Scientist: A proline sits in a loop at the edge of this site, on a bacterial HMA domain-containing protein. We start from a helical minibinder.

The target sequence is MTKVEVNYEFTAPFEEAWTGAIERLHGIYGMQLIQLAPGLDRLKVGFDASRLKITDVESQLRQAGLPLRRVD

The starting binder is SEEERILRLAIAYARHYINYVIRRLRRSRGESSAERRRTIRRAKRRMRRYFAEVAEEYGRTERFERVAEELLQ

Modelled complex:
């Protein structure tokens, strides 16, 4: 297992529908904990890099409707 | 109100986090019931801290404090 964490920020104000989307993303094989910052403005996404590529993760985030930009 | 919206969002996230921990424990092997209970208690403590941070970010209310206590009993 190769654990990777990537940080994103939301490019729009947080919406209630995104809590359900975040929960559903955990059902993806290789996805690990997804953490919402207390300011509701950033998302830390953990995944198993032996199962998912970062491009797969970002595709899933976009398909879920999450307006995100990667941050360092 | 805006406070109620923020509280609902924080509750939804906290439930999501705890549900994830529980699902992960179902997949693990070799852990005793006591070890599993400790992991869940640790997850609840983390969510109490998260609520405190949300309250600080958006202003503290009696409602935030009460929900944190109830969620993490």
């Amino acid at each position: 297992m190769t654990k990777v964490e990537v940080n994103y920020e939301f490019t729009a104000p947080f919406e209630e529908a995104w809590t359900g989307a975040i929960e559903r993303l955990h059902g993806i094989y290789g996805m690990q904990l997804i953490q919402l910052a207390p300011g509701l403005d950033r998302l830390k996404v953990g995944f198993d890099a032996s199962r998912l590529k970062i491009t797969d993760v970002e595709s899933q985030l976009r398909q879920a409707g999450l307006p995100l930009r990667r941050v360092d | 109100s805006e406070e109620e919206r923020i509280l609902r969002l924080a509750i939804a996230y906290a439930r999501h986090y705890i549900n994830y921990v529980i699902r992960r424990l179902r997949r693990s092997r070799g852990e005793s019931s006591a070890e599993r209970r400790r992991t869940i208690r640790r997850a609840k403590r983390r969510m109490r801290r998260y609520f405190a941070e949300v309250a600080e970010e958006y202003g503290r209310t009696e409602r935030f404090e009460r929900v944190a206590e109830e969620l993490l009993q």

How do they meet?

Colleague: The binder's first helix lies against a target helix and strand, while its second covers the loop holding that proline, the target's P38. All the structures and binding effects we discuss are computed predictions, not measurements.

Scientist: Each trial alters the template, the best design so far. What does A12T, in the binder's first helix, do?

Colleague: It ranks worse. A12 rests against the target's T19, and with threonine the model cannot place the binder reliably. A branched side chain may be awkward in so close a fit.

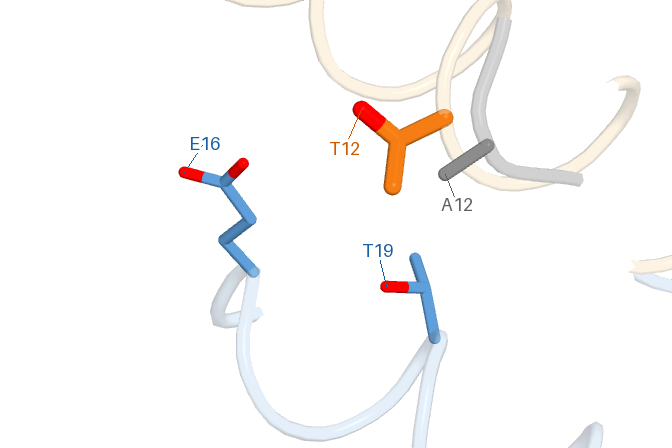
A12T near target E16 and T19, with the old side chain gray, the new one orange and target residues blue. These views use one predicted model apiece and draw its polar contacts as dashes; the discussion ignores those that don't recur across predictions.

Scientist: And R46V, in the second helix?

Colleague: That ranks worse too. R46 only grazes the target's Q35, yet valine leaves the pose uncertain. So faint a contact doesn't explain the loss.

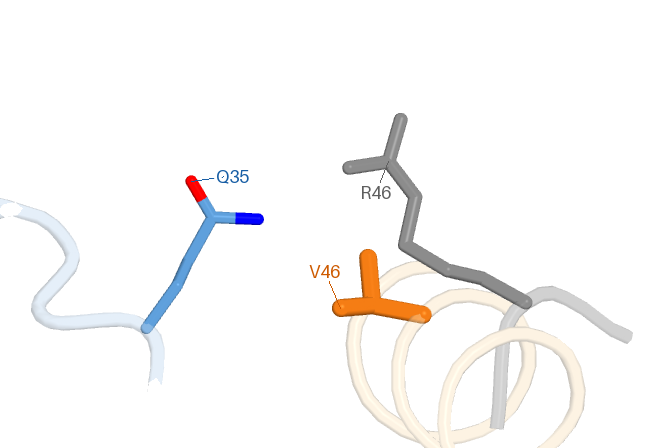
R46V beside target Q35.

Scientist: What about Y50I, along the same helix?

Colleague: By the model, it is less likely to bind. Y50 hydrogen-bonds to the backbone of target L36 and leans on P38. Isoleucine gives no dependable pose, perhaps because it lacks the ring's reach and flat face.

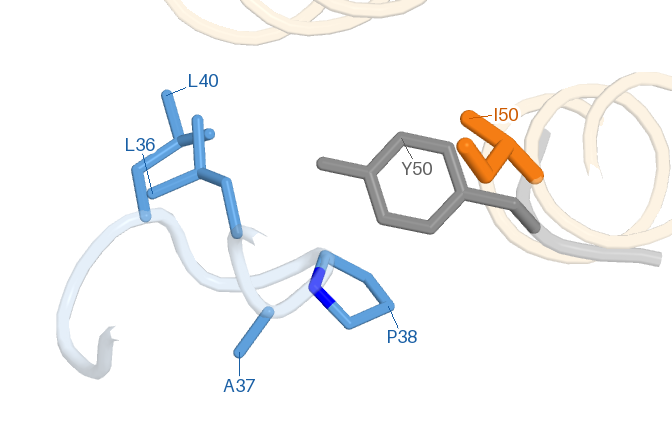
Y50I with target L36, A37, P38 and L40.

Scientist: How does R8L fare, in the first helix?

Colleague: Worse than the template. R8 forms a salt bridge with the target's E16, which uncharged leucine cannot do. That may be why the placement becomes uncertain.

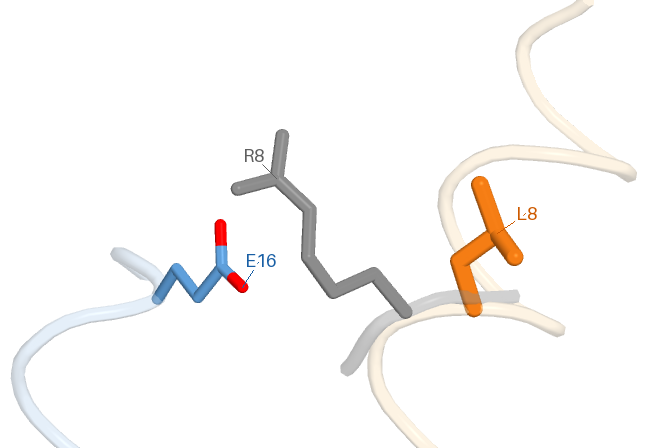
R8L beside target E16.

Scientist: Suppose A12E and Y50Q come together?

Colleague: The pair ranks far worse, with no trustworthy pose. Glutamate could crowd target T19 and repel E16, while glutamine removes the ring from P38. I can't divide the blame between the substitutions.

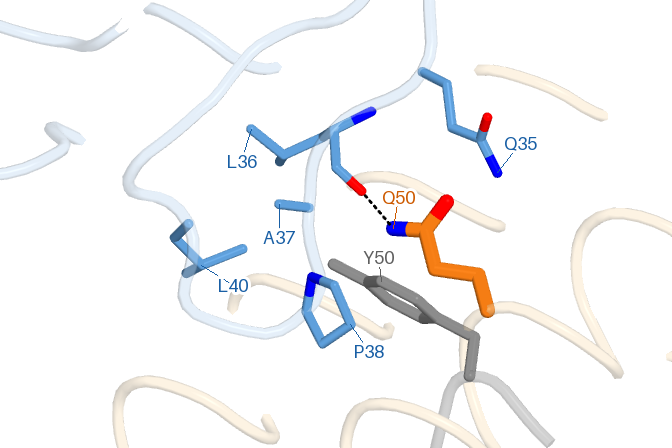
Y50Q near target Q35, L36, A37, P38 and L40.

Scientist: What happens with V54T, in the second helix?

Colleague: The model makes it less likely to bind. V54 sits against target P38, and threonine leaves the pose unresolved. The two have similar shapes, so I suspect a hydroxyl suits the proline's nonpolar ring less than a methyl does.

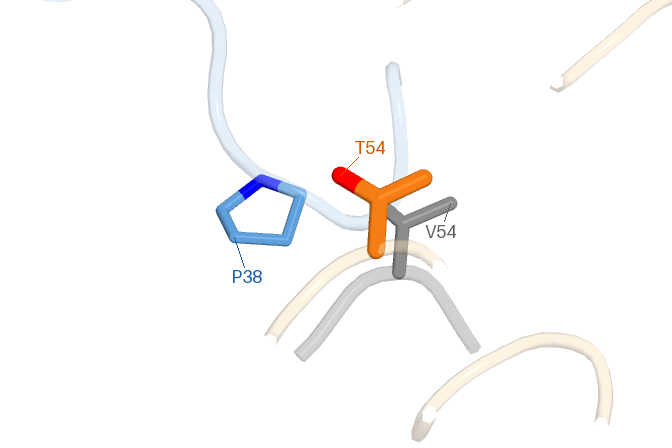
V54T beside target P38.

Scientist: And L9I, in the first helix?

Colleague: It ranks better and becomes the template. Isoleucine touches the same target residues as leucine, F14, E16 and L40, and the binder's I6 now reaches L40 too. Moving the branch nearer the backbone may improve the fit on this largely hydrophobic patch.

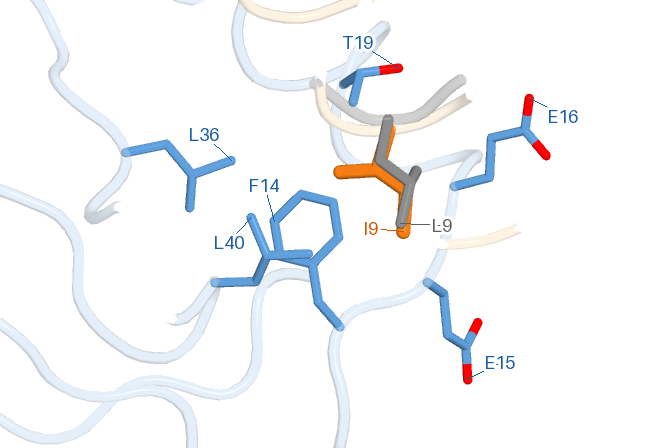
L9I among target residues including F14, E16 and L40.

Scientist: What comes of A12S with Y50F?

Colleague: This design is more likely to bind, by the model, and both substitutions carry forward. Serine keeps alanine's contact with target T19, hydrogen-bonds to it and also touches E16. Phenylalanine gives up the backbone bond to L36 and the contact with A37, but lies against L36 and P38.

Nearby, the binder's Y13 gains target T19 and its H16 gains G20, while its Y20 loses Q32. A small hydroxyl side chain and a nonpolar ring both seem to suit their surroundings, but neither can be credited alone.

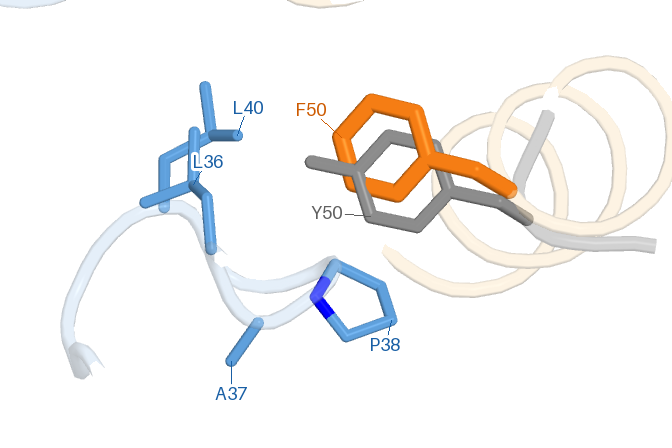
Y50F with target L36, A37, P38 and L40.

Scientist: Then what about S12R?

Colleague: It ranks worse. Arginine makes a salt bridge with target E16 but loses the hydrogen bond to T19. The binder's H16 also leaves G20, and its R23 loses a salt bridge with E23. I infer that the long side chain disturbs how the helix sits, outweighing the new charge pair.

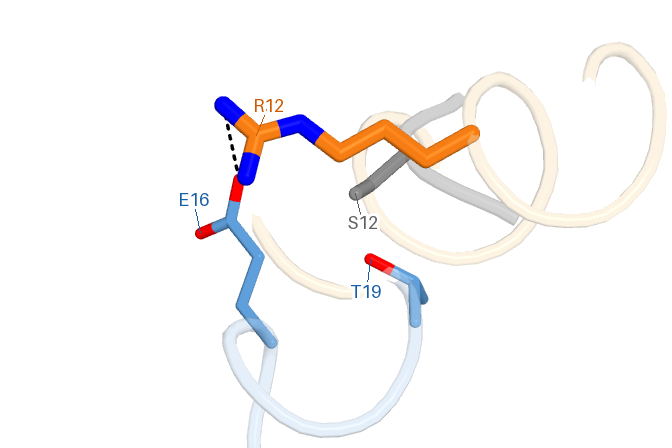
S12R beside target E16 and T19.

Scientist: How does Y13M do, next door?

Colleague: It is predicted to be less likely to bind. Y13 touches target T19 and L36 and hydrogen-bonds to the backbone of I34 and L36. Methionine keeps the packing and adds I22, but loses those bonds.

Elsewhere the binder gains contacts with Q32, Q35 and P38, while the bond from its S12 to T19 goes, as does packing by its H16 and F50. Tyrosine's hydroxyl may hold the helix in register with the strand.

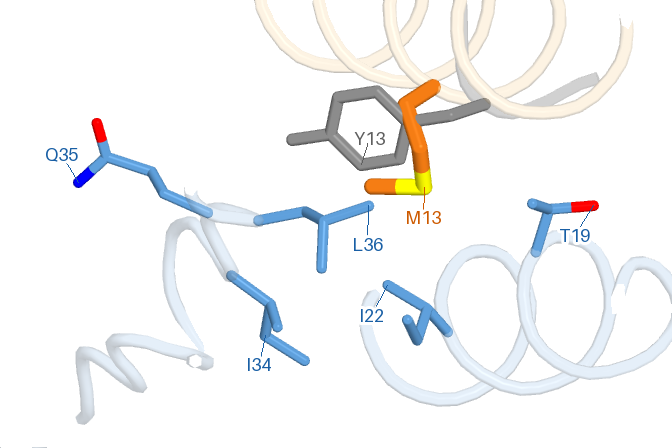
Y13M with target T19, I22, I34, Q35 and L36.

Scientist: And R5I together with Y13F, both in the first helix?

Colleague: They rank far worse, and the binder adopts a different pose. R5 hydrogen-bonds to the backbone of target F14, whereas I5 lies against F14, E16, T19 and L40. F13 leaves tyrosine's site for H26, Q32 and L33. Losing backbone bonds at both positions may let the helix slide, though this trial can't separate their effects.

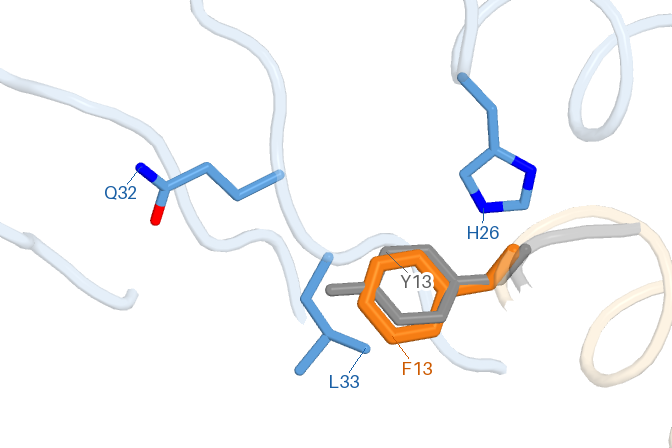
Y13F near target H26, Q32 and L33, with the old binder laid onto the new pose.

Scientist: What does Y58F do, in the second helix?

Colleague: It ranks better, so it joins the template. Tyrosine touches target G39 and hydrogen-bonds to its backbone. Phenylalanine drops the bond, stays on G39 and adds L40, while the binder's Y17 loses L33. A fully nonpolar ring plausibly suits that leucine.

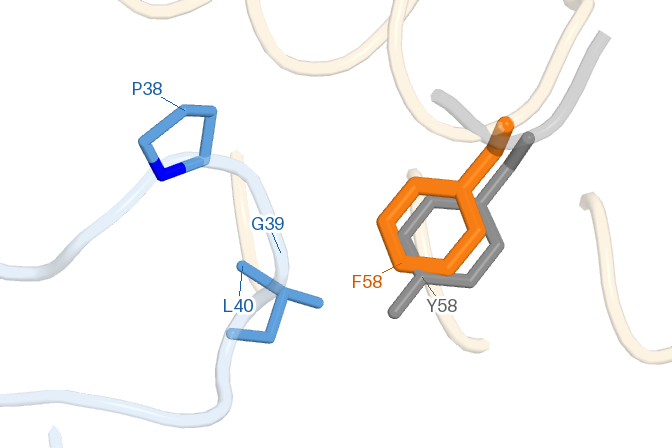
Y58F with target P38, G39 and L40.

Scientist: And F58H at that same position?

Colleague: It ranks about the same, and the template keeps phenylalanine. Histidine stays on target G39 and trades L40 for a hydrogen bond to the P38 backbone, while the binder's Y17 regains L33. The gains and the loss may roughly cancel.

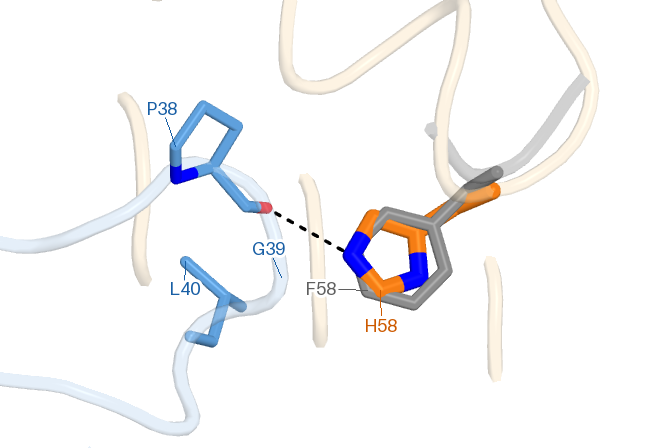
F58H with target P38, G39 and L40.

Scientist: What about F50V?

Colleague: By the model, that is far less likely to bind. F50 rests on target L36 in this template, and valine yields no reliable pose. Together with the isoleucine result, this suggests that short, branched side chains cannot fill the ring's place.

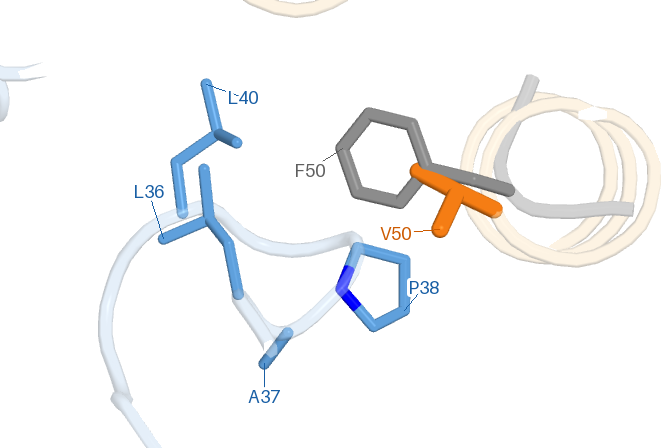
F50V near target L36, A37, P38 and L40.

Scientist: How does Y13M fare on the current template?

Colleague: Again it ranks worse. Methionine holds target T19 and L36 and adds I22, but gives up the bond to the L36 backbone. The binder's H16 and R23 also lose their polar links to target E23. Extra hydrophobic contact apparently doesn't replace tyrosine's anchoring.

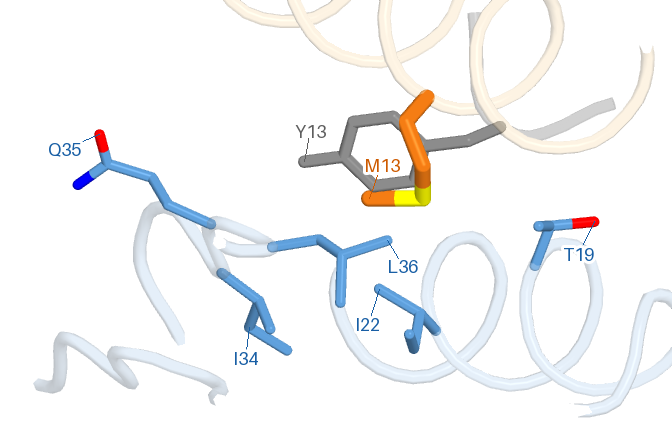
Y13M against target T19, I22, I34, Q35 and L36.

Scientist: What of R5V with Y17M, both in the first helix?

Colleague: The model finds this pair more likely to bind, and both enter the template. Valine loses arginine's bond to the target's F14 backbone and makes no lasting contact. Y17 has no stable partner by now, whereas M17 settles against I22, E23 and H26. Flexible methionine may fit that helix face well, but neither substitution is tried alone.

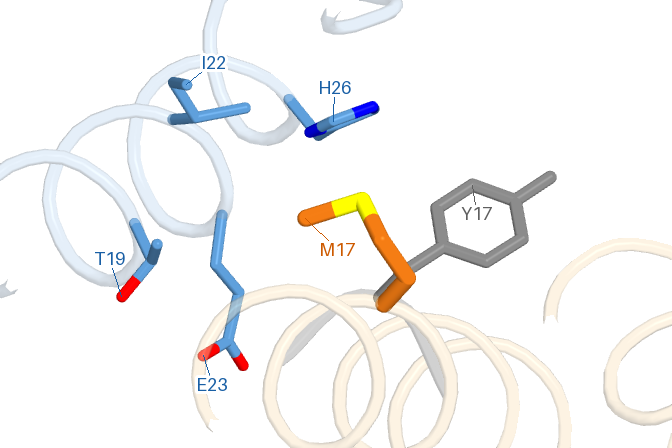
Y17M with target T19, I22, E23 and H26.

Scientist: And V67L, in the third helix?

Colleague: It ranks worse. Neither side chain makes a consistent contact with the target, so the interface offers no explanation. Leucine might disturb the binder's own packing.

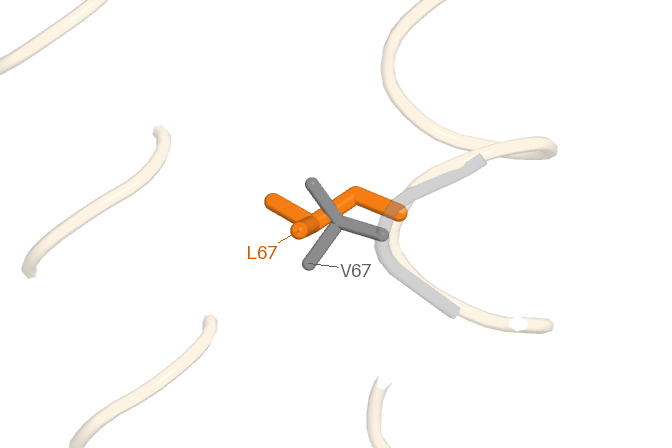
V67L, with no target residue close enough to be drawn.

Scientist: What does I6V do, early in the first helix?

Colleague: The ranking is essentially unchanged, so isoleucine stays. I6 only brushes target L40 here, and valine rests against it. Either hydrophobic side chain seems adequate at this edge.

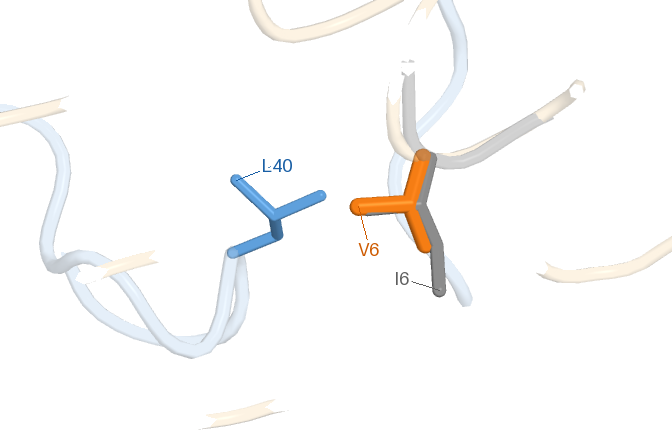
I6V beside target L40.

Scientist: Which design comes out best overall?

Colleague: The one carrying R5V, L9I, A12S, Y17M, Y50F and Y58F. It ranks far better than the start, and its predicted interface is confident.

Its sequence is SEEEVILRIAISYARHMINYVIRRLRRSRGESSAERRRTIRRAKRRMRRFFAEVAEEFGRTERFERVAEELLQ

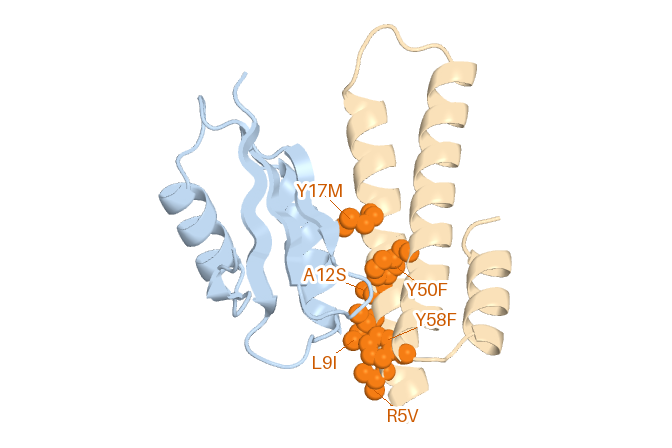
The final complex, with the target pale blue, the binder pale orange and side chains that differ from the start as orange spheres.

Scientist: So what does this target want from a binder?

Colleague: On the binder's first helix, the predictions favor isoleucine at 9 against target F14 and L40, a small residue such as serine at 12 beside T19, and tyrosine at 13 bonding to the L36 backbone. Arginine at 8 suits E16. The binder's M17 covers target I22, E23 and H26, while its H16 and R23 make polar contacts with E23, though their separate contributions are untested.

On the second helix, they favor an aromatic ring at 50 against target L36, nonpolar valine at 54 against P38, and phenylalanine or histidine at 58 over G39.

They disfavor branching or bulk at 12, losing the tyrosine at 13 or the ring at 50, a hydroxyl at 54, and leucine at 8. Even positions with little or no target contact need care, since valine at 46 and leucine at 67 both rank worse.